The binder covered a long surface on a type II toxin-antitoxin system YhaV family toxin from Parasutterella, running from a lysine-rich patch to a face of isoleucines and polar side chains. Computation supplied both the structures and the verdicts on whether binding rose, fell or held; nothing was measured.

Target sequence: MKSLLGGYFFQPASEKQFSSLTAKVELLKNKYPDSYQKKKSTKILAAIRQIIITLSIDPTQPIFRQGKTLGDQYLNWHRLKFFQQYRLFFRYQTSAKIVVIGWVNGDSTLRAYESKNDAYRVFARMLDNGNPPSNWDELLSASHECDFEL

Starting minibinder, 92 residues: DDDEADASGPGSPFSTPVLADSVDQYREFVRDSLRALRRDAERAAAIAAGLREVSRNYLRYLDSLGLDTSEAEEIYRDQERQIEERARELAQ

Computed backbone of the complex, before any changes:
Amino acid sequence: MKSLLGGYFFQPASEKQFSSLTAKVELLKNKYPDSYQKKKSTKILAAIRQIIITLSIDPTQPIFRQGKTLGDQYLNWHRLKFFQQYRLFFRYQTSAKIVVIGWVNGDSTLRAYESKNDAYRVFARMLDNGNPPSNWDELLSASHECDFEL
Amino acid sequence: DDDEADASGPGSPFSTPVLADSVDQYREFVRDSLRALRRDAERAAAIAAGLREVSRNYLRYLDSLGLDTSEAEEIYRDQERQIEERARELAQ
């Protein structure tokens, strides 16, 4: 990530998700050293890392726009899709070259159009509750910089 | 207690982390990414690596579903020509 935009930052929710996922993969690697790479948690962690690489190209690209799916007030939130039902939600500020990763859904919040636990509905409720914050300065100040190698 | 079933196999949603929903979206992403590659000499190698990873995943996804890959392969070949051309320009 060191050759990337001005920085990648994680909101507390996404930082906790990443840490938990990393710890789970380490446990799987220790228990199943010859097969852990086939496990769901390992594939999800690898996908998140690859998705962050694609953000480093240019986070402003149209493919990341979710439109009005989160609601008309959240057009400045974007997302990457992976594994059919997983979404990583992020915002960016091009002048500072900063990306803030807000949240990745999990197994209980898969993308499902008619579910109240649908990934977009869950994240929209989080935004309505102010977590993550809507104000950019509050959003960034609550975030922690990620400094990991790909 | 930490056991997970293997997530590998044909048709598994965990096989390929596909970004694009269609070949048209893939083409647009490649076009815009190549524009970024040509405008940013410092990040050119990183942009090329990321673009190749997206392309490999899209082609693998189409192949895993038995879908026609010819249009995506043509886009990929053109992408590689442009990456190589940019690399030569930067080496001068």
């Amino acid at each position: 990530m060191k050759s990337l935009l001005g920085g990648y930052f994680f909101q507390p929710a996404s930082e906790k998700q990443f840490s938990s996922l990393t710890a789970k993969v380490e446990l799987l690697k220790n228990k199943y050293p010859d097969s852990y790479q086939k496990k769901k948690s390992t594939k999800i962690l690898a996908a998140i890392r690859q998705i962050i690489i694609t953000l480093s190209i240019d986070p402003t690209q149209p493919i990341f726009r979710q439109g009005k799916t989160l609601g008309d007030q959240y057009l400045n939130w974007h997302r990457l899709k992976f594994f059919q039902q997983y979404r990583l939600f992020f915002r960016y500020q091009t002048s500072a070259k900063i990306v803030v990763i807000g949240w990745v859904n999990g197994d209980s919040t898969l993308r499902a159009y008619e579910s109240k636990n649908d990934a977009y509905r869950v994240f929209a409720r989080m935004l309505d509750n102010g977590n993550p914050p809507s104000n950019w300065d509050e959003l960034l100040s609550a975030s922690h910089e990620c400094d990991f190698e790909l | 207690d930490d056991d997970e079933a293997d997530a590998s196999g044909p048709g598994s949603p965990f096989s390929t982390p596909v970004l694009a929903d269609s070949v048209d979206q893939y083409r647009e992403f490649v076009r815009d990414s190549l524009r970024a590659l040509r405008r940013d000499a410092e990040r050119a190698a990183a942009i090329a690596a990321g673009l190749r990873e997206v392309s490999r995943n899209y082609l693998r996804y189409l192949d895993s579903l038995g879908l026609d890959t010819s249009e995506a392969e043509e886009i990929y070949r053109d992408q590689e020509r442009q990456i190589e051309e940019r690399a030569r320009e930067l080496a001068q």

Mutations always refer to the binder, and each candidate was built on the running best and compared with it.

The first candidate combined A20S and G50Q. Loop residue A20 had grazed target I63, while G50, in the second helix, had grazed target I53 and I57. Predicted affinity was far lower, and no reliable pose emerged. Glutamine may have been too large or polar beside the isoleucines, though A20S could also have been responsible.

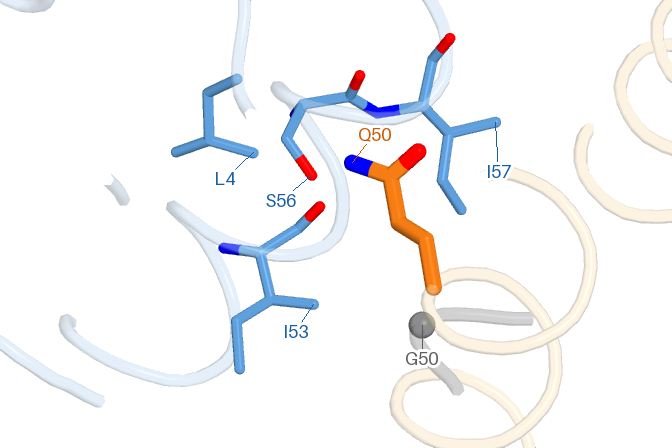
G50Q overlaid on the earlier pose near target I53 and I57, with the old side chain gray, the new one orange and target residues blue. Each close-up shows one of several predicted models, with close polar atoms joined by dashes; a bond that most other predictions lack is treated as absent in the text.

Next came D1Y, A7Q and E53Q. D1 had brushed target K31, A7 had shared a backbone hydrogen bond with target K38 and leaned on K40, and E53 had hydrogen-bonded to target Q50. Predicted affinity was essentially unchanged, so the start remained the running best. Y1 packed against target L21, I44, Y86 and their neighbors, and Q7 reached target K43. However, Q53 lost its hydrogen bond and binder D3 exchanged partners, so gains and losses may have cancelled.

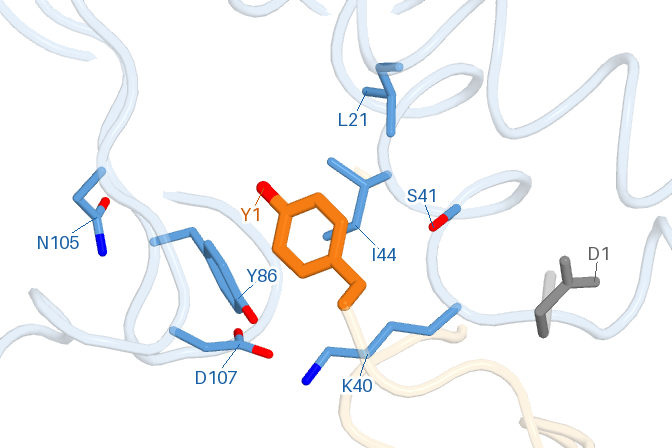
D1Y near target L21, I44 and Y86, with the old binder overlaid on the new pose.

D1N was then paired with F29M and R43Y. Unlike the peripheral D1, F29 in the first helix had rested on target T54, I57, Q61 and I63. R43 in the second had packed on target L4 and hydrogen-bonded to the backbone of S56 and I57. This was a much poorer predicted binder, with no dependable placement. Losing either the ring's broad packing or arginine's hydrogen-bond donors could have explained it.

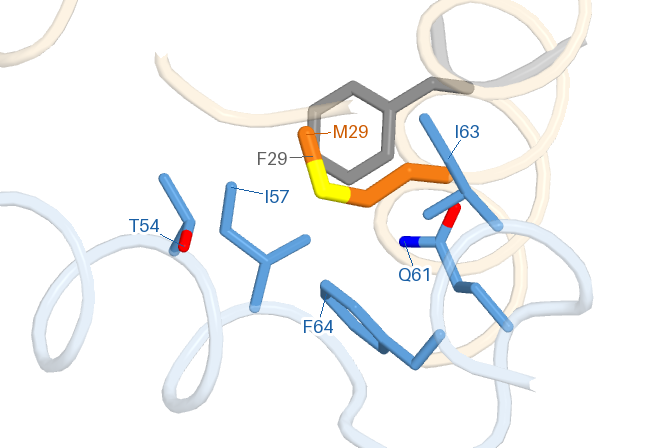
F29M overlaid on the earlier pose beside target T54, I57, Q61 and I63.

D2Q, F14P and S33T followed. D2 had made a backbone hydrogen bond to target K24, loop residue F14 had nestled among target K40, K43, I44, F83 and Y86, and S33 had hydrogen-bonded to target Q61. The candidate was predicted to bind far more weakly, and its pose was uncertain. Proline removed a large ring and restricted the backbone, making it a plausible cause.

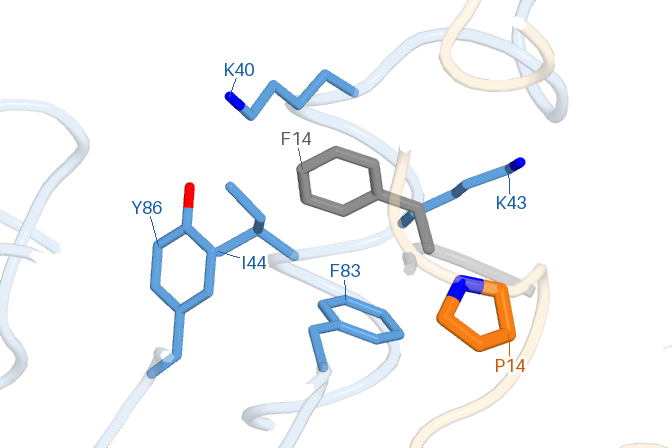
F14P with target K40, K43, I44, F83 and Y86.

Another candidate took F14L at that same position, plus L51D, where the leucine had only skimmed target I57. Predicted affinity was much lower, with no trustworthy complex. Leucine may not have replaced the flat ring, or aspartate, a poor helix former, may have unsettled the second helix.

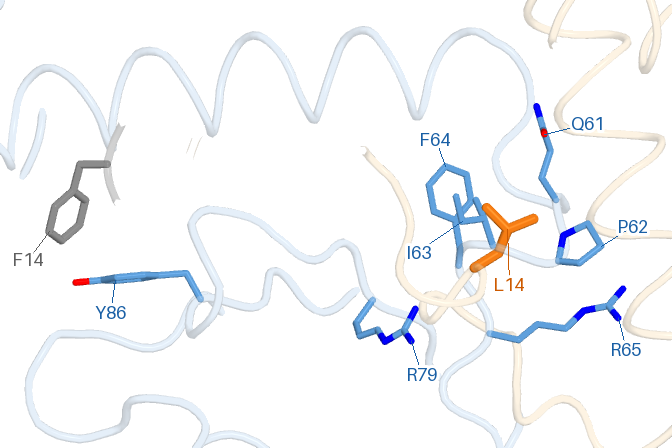
F14L overlaid on the earlier pose, with target I63, F64 and Y86.

E4D and D32K were tried together. Loop residue E4 had lain against target K24 and hydrogen-bonded along K39, K40 and S41, while D32 had touched target Q61. The pair made a poorer predicted binder. D4 kept much of that network and formed a salt bridge with target K24, and K32 moved to target P62. Binder D6 lost its salt bridge to target K39 and V54 its packing on target T54, which may have outweighed the new ion pair.

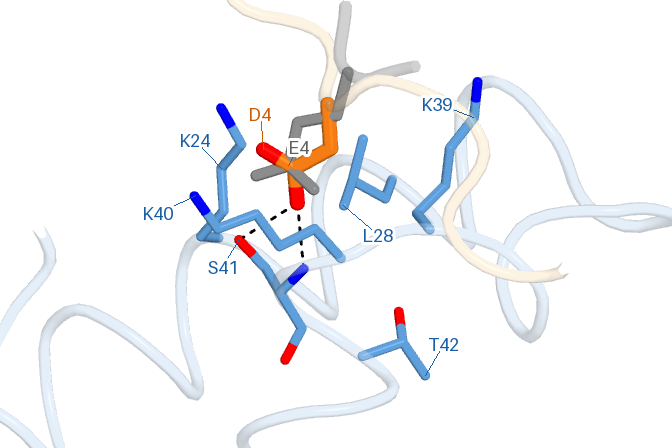
E4D beside target K24, K39, K40 and S41.

D21K and D32A changed the loop aspartate paired with target K81 and the helical one against target Q61. This candidate was predicted to bind more weakly. K21 found no lasting partner, A32 scarcely reached the target, and binder S33 lost its hydrogen bond to target Q61. Replacing an ion pair with two like charges probably contributed.

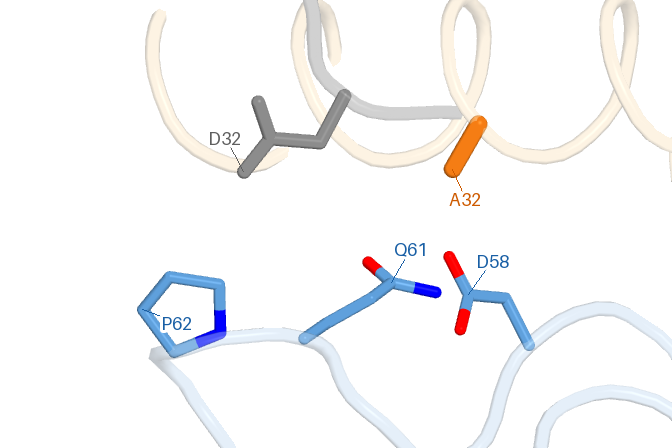
D32A near target D58, Q61 and P62.

E4I and S33R altered two hydrogen-bonding residues, which had engaged target K39 to S41 and target Q61, respectively. Predicted affinity was far lower, and the binder could not be placed with confidence. Isoleucine could not make glutamate's side-chain hydrogen bonds, and arginine may have crowded the space serine had occupied.

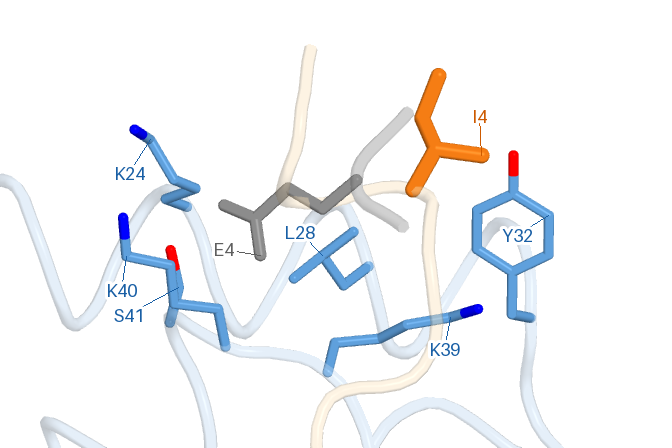
E4I among target K24, L28, K39 and S41.

A5E and V18S involved two loop residues at the margins, A5 near target K39 and K40, and V18 near target K81 and F82. The result was a better predicted binder and became the running best. E5 remained marginal and S18 had no steady contact, but the pose shifted. Binder D2 paired with target K39, A7 hydrogen-bonded to target K43, P13 met target I51, and F14 now lay on target I63. Extra negative charge may have suited the lysines, though the mutated residues' own contacts did not explain the gain.

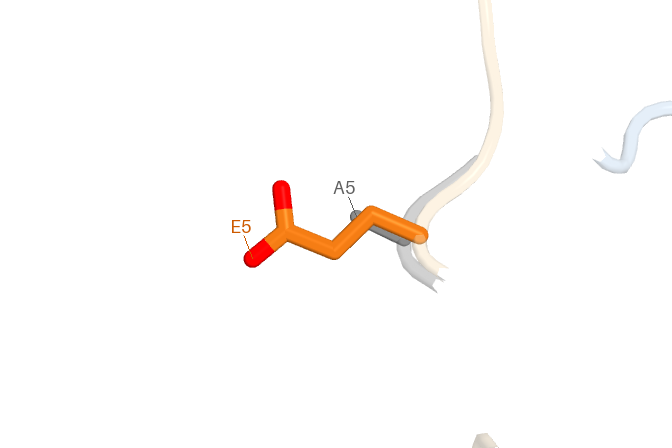
A5E, with no target residue close enough to be drawn.

On this new background came D1S, E4D and R43Y. D1 and E4 had formed salt bridges with target K31 and K24, respectively. R43 had bonded to the target backbone at L4, S56 and I57, despite the nearby positive charge of K97. The candidate was predicted to bind much more weakly and gave no credible pose. R43Y was again a suspect, since tyrosine could not donate several hydrogen bonds at once.

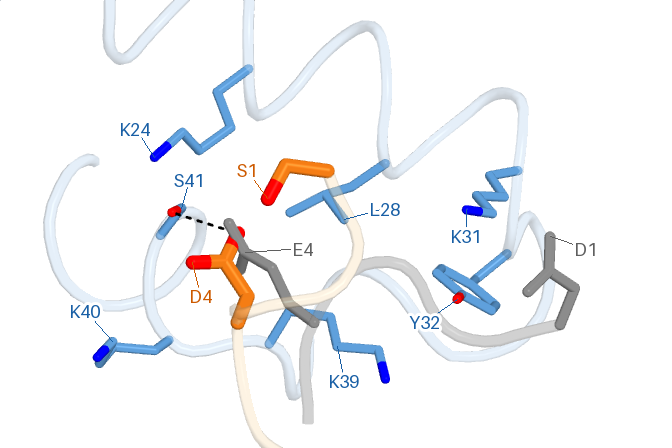
E4D and D1S near target K24, K31, Y32 and K39.

D6Q, F14Y and E53N came next. D6 had paired with target K39, F14 had packed on target I63, and E53 had hydrogen-bonded to target Q50. This was a far poorer predicted binder, its position unresolved. Two acids disappeared beside a lysine-rich target, which may have mattered as much as the added hydroxyl.

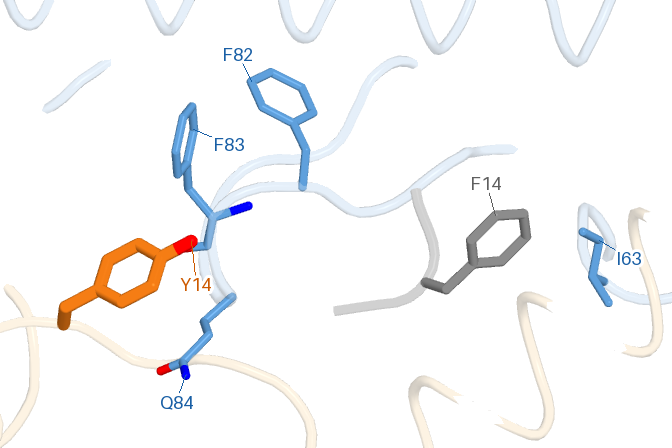
F14Y overlaid on the earlier pose near target I63, F82 and F83.

A7S, P10S and P13D all fell in the long N-terminal loop. A7 had contacted target K38, K40 and K43, P10 had grazed target F83, and P13 had packed on target I51 and T54. Predicted affinity was much lower, with no reliable pose. Removing two prolines together may have left the loop too flexible.

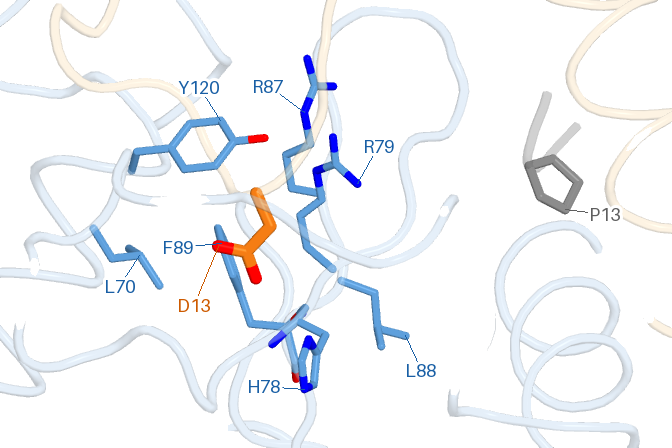
P13D overlaid on the earlier pose, with target H78, R79 and R87.

D1L, F29I and I47F followed. D1 had paired with target K31, F29 had spanned target T54, I57, Q61 and I63, and I47 had just reached target L4 and I57. The candidate was predicted to bind far more weakly, and no arrangement was convincing. Although hydrophobic, branched isoleucine probably could not cover the same patch as phenylalanine.

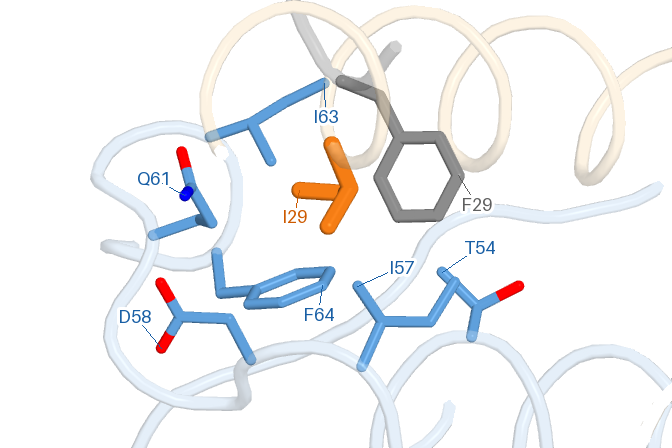
F29I beside target T54, I57, Q61 and I63.

F29H, R43F and A46L changed that same ring, the arginine bonded to the target backbone, and an alanine resting on target L4. They made a much poorer predicted binder without a dependable pose. Histidine was smaller and more polar, F43 had no side-chain donors, and leucine may have crowded target L4; any of these could have counted.

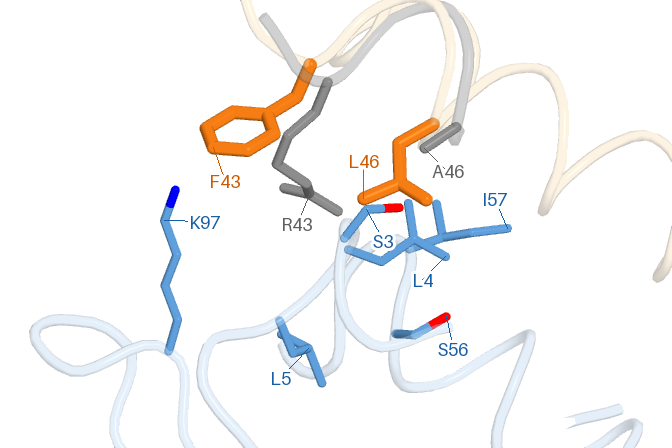
R43F and A46L overlaid on the earlier pose near target L4, S56, I57 and K97.

In E4S, F14H and L51A, the old residues had held target K24 and K39 to S41, packed on target I63, and skimmed target I57, respectively. Predicted affinity was far lower, and the placement was uncertain. Serine gave up charge and reach, while the other two mutations reduced hydrophobic surface, so the cause could not be singled out.

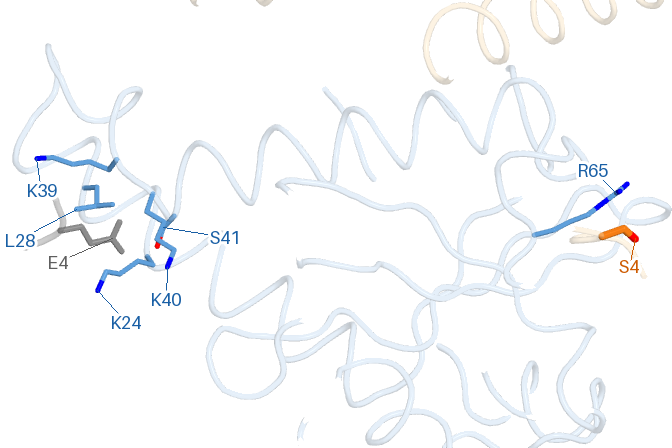
E4S overlaid on the earlier pose near target K24, K39 and S41.

E4D was then combined with A20F and D32Y. E4 had bridged to target K24 and bonded along K39 to S41, A20 had lacked a steady partner, and D32 had touched target Q61. This candidate was predicted to bind more tightly and became the running best. D4 preserved the hydrogen bonds, F20 packed on target I63, and binder Y32 covered target Q61 and P62. Because E4D had also appeared in weaker candidates, the two new rings seemed the likelier source of the gain.

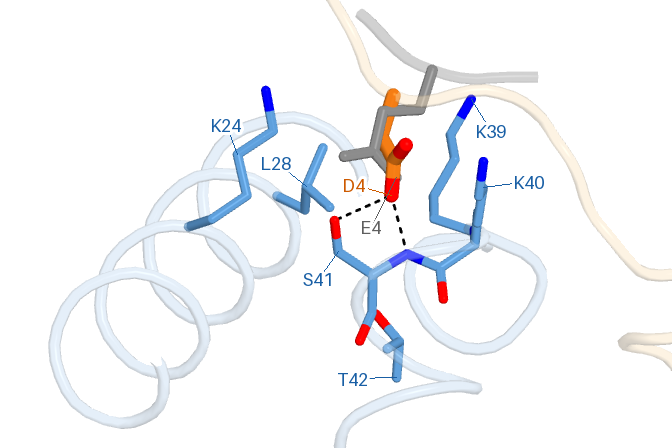
E4D with target K24, L28, K39, K40 and S41.

A7F, P13D and G50A were made on that design. A7 had bonded to the backbone of target K38 and packed on K40 and K43. P13 had only brushed target F83 and Q84, and G50 target I53 and I57. Predicted affinity was higher, and all three were kept. F7 retained the backbone bond and extended to target F83, A50 packed on target I57, and D13 merely grazed target K43. Added packing and alanine's preference for helices probably helped, despite lost salt bridges to target K31.

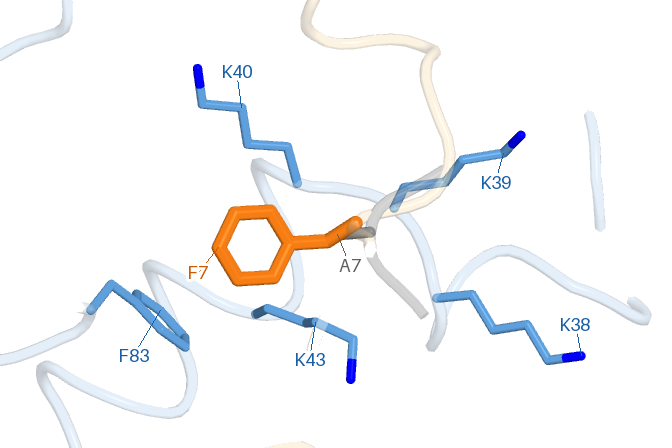
A7F among target K38, K40, K43 and F83.

That candidate was the overall best, carrying E4D, A5E, A7F, P13D, V18S, A20F, D32Y and G50A. It was a far better predicted binder than the start, with a confidently modelled interface.

Final sequence: DDDDEDFSGPGSDFSTPSLFDSVDQYREFVRYSLRALRRDAERAAAIAAALREVSRNYLRYLDSLGLDTSEAEEIYRDQERQIEERARELAQ

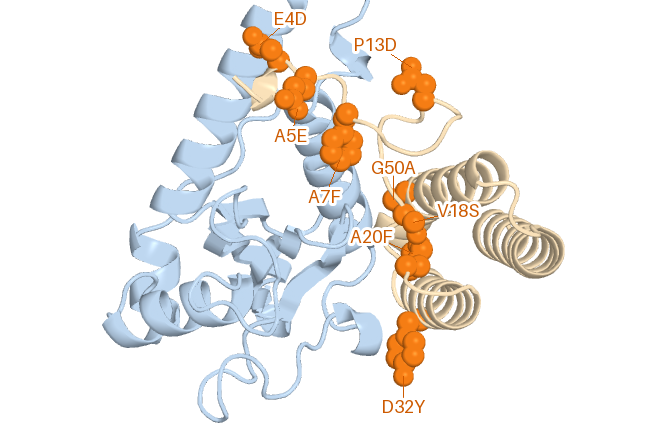
The final complex, with the target pale blue, the binder pale orange and side chains that differ from the start as orange spheres.

Although no mutation was tested alone, the predictions favored acids facing the target's lysines: binder D4 with K24 and K31, D6 with K39, D21 with K81 and D40 with K97. They also favored rings on the exposed patches, with binder F7 against target K40, K43 and F83, F20 on I63, Y32 on Q61 and P62, and F29 across T54, I57, Q61 and I63. A small side chain at binder position 50 suited target I57. Binder R43 supplied hydrogen bonds to the target backbone, S33 to target Q61 and E53 to target Q50.

The predictions argued against replacing F14, F29 or R43, removing the acid at position 4, or putting a positive charge at position 21, since every candidate that did so was predicted to bind more weakly.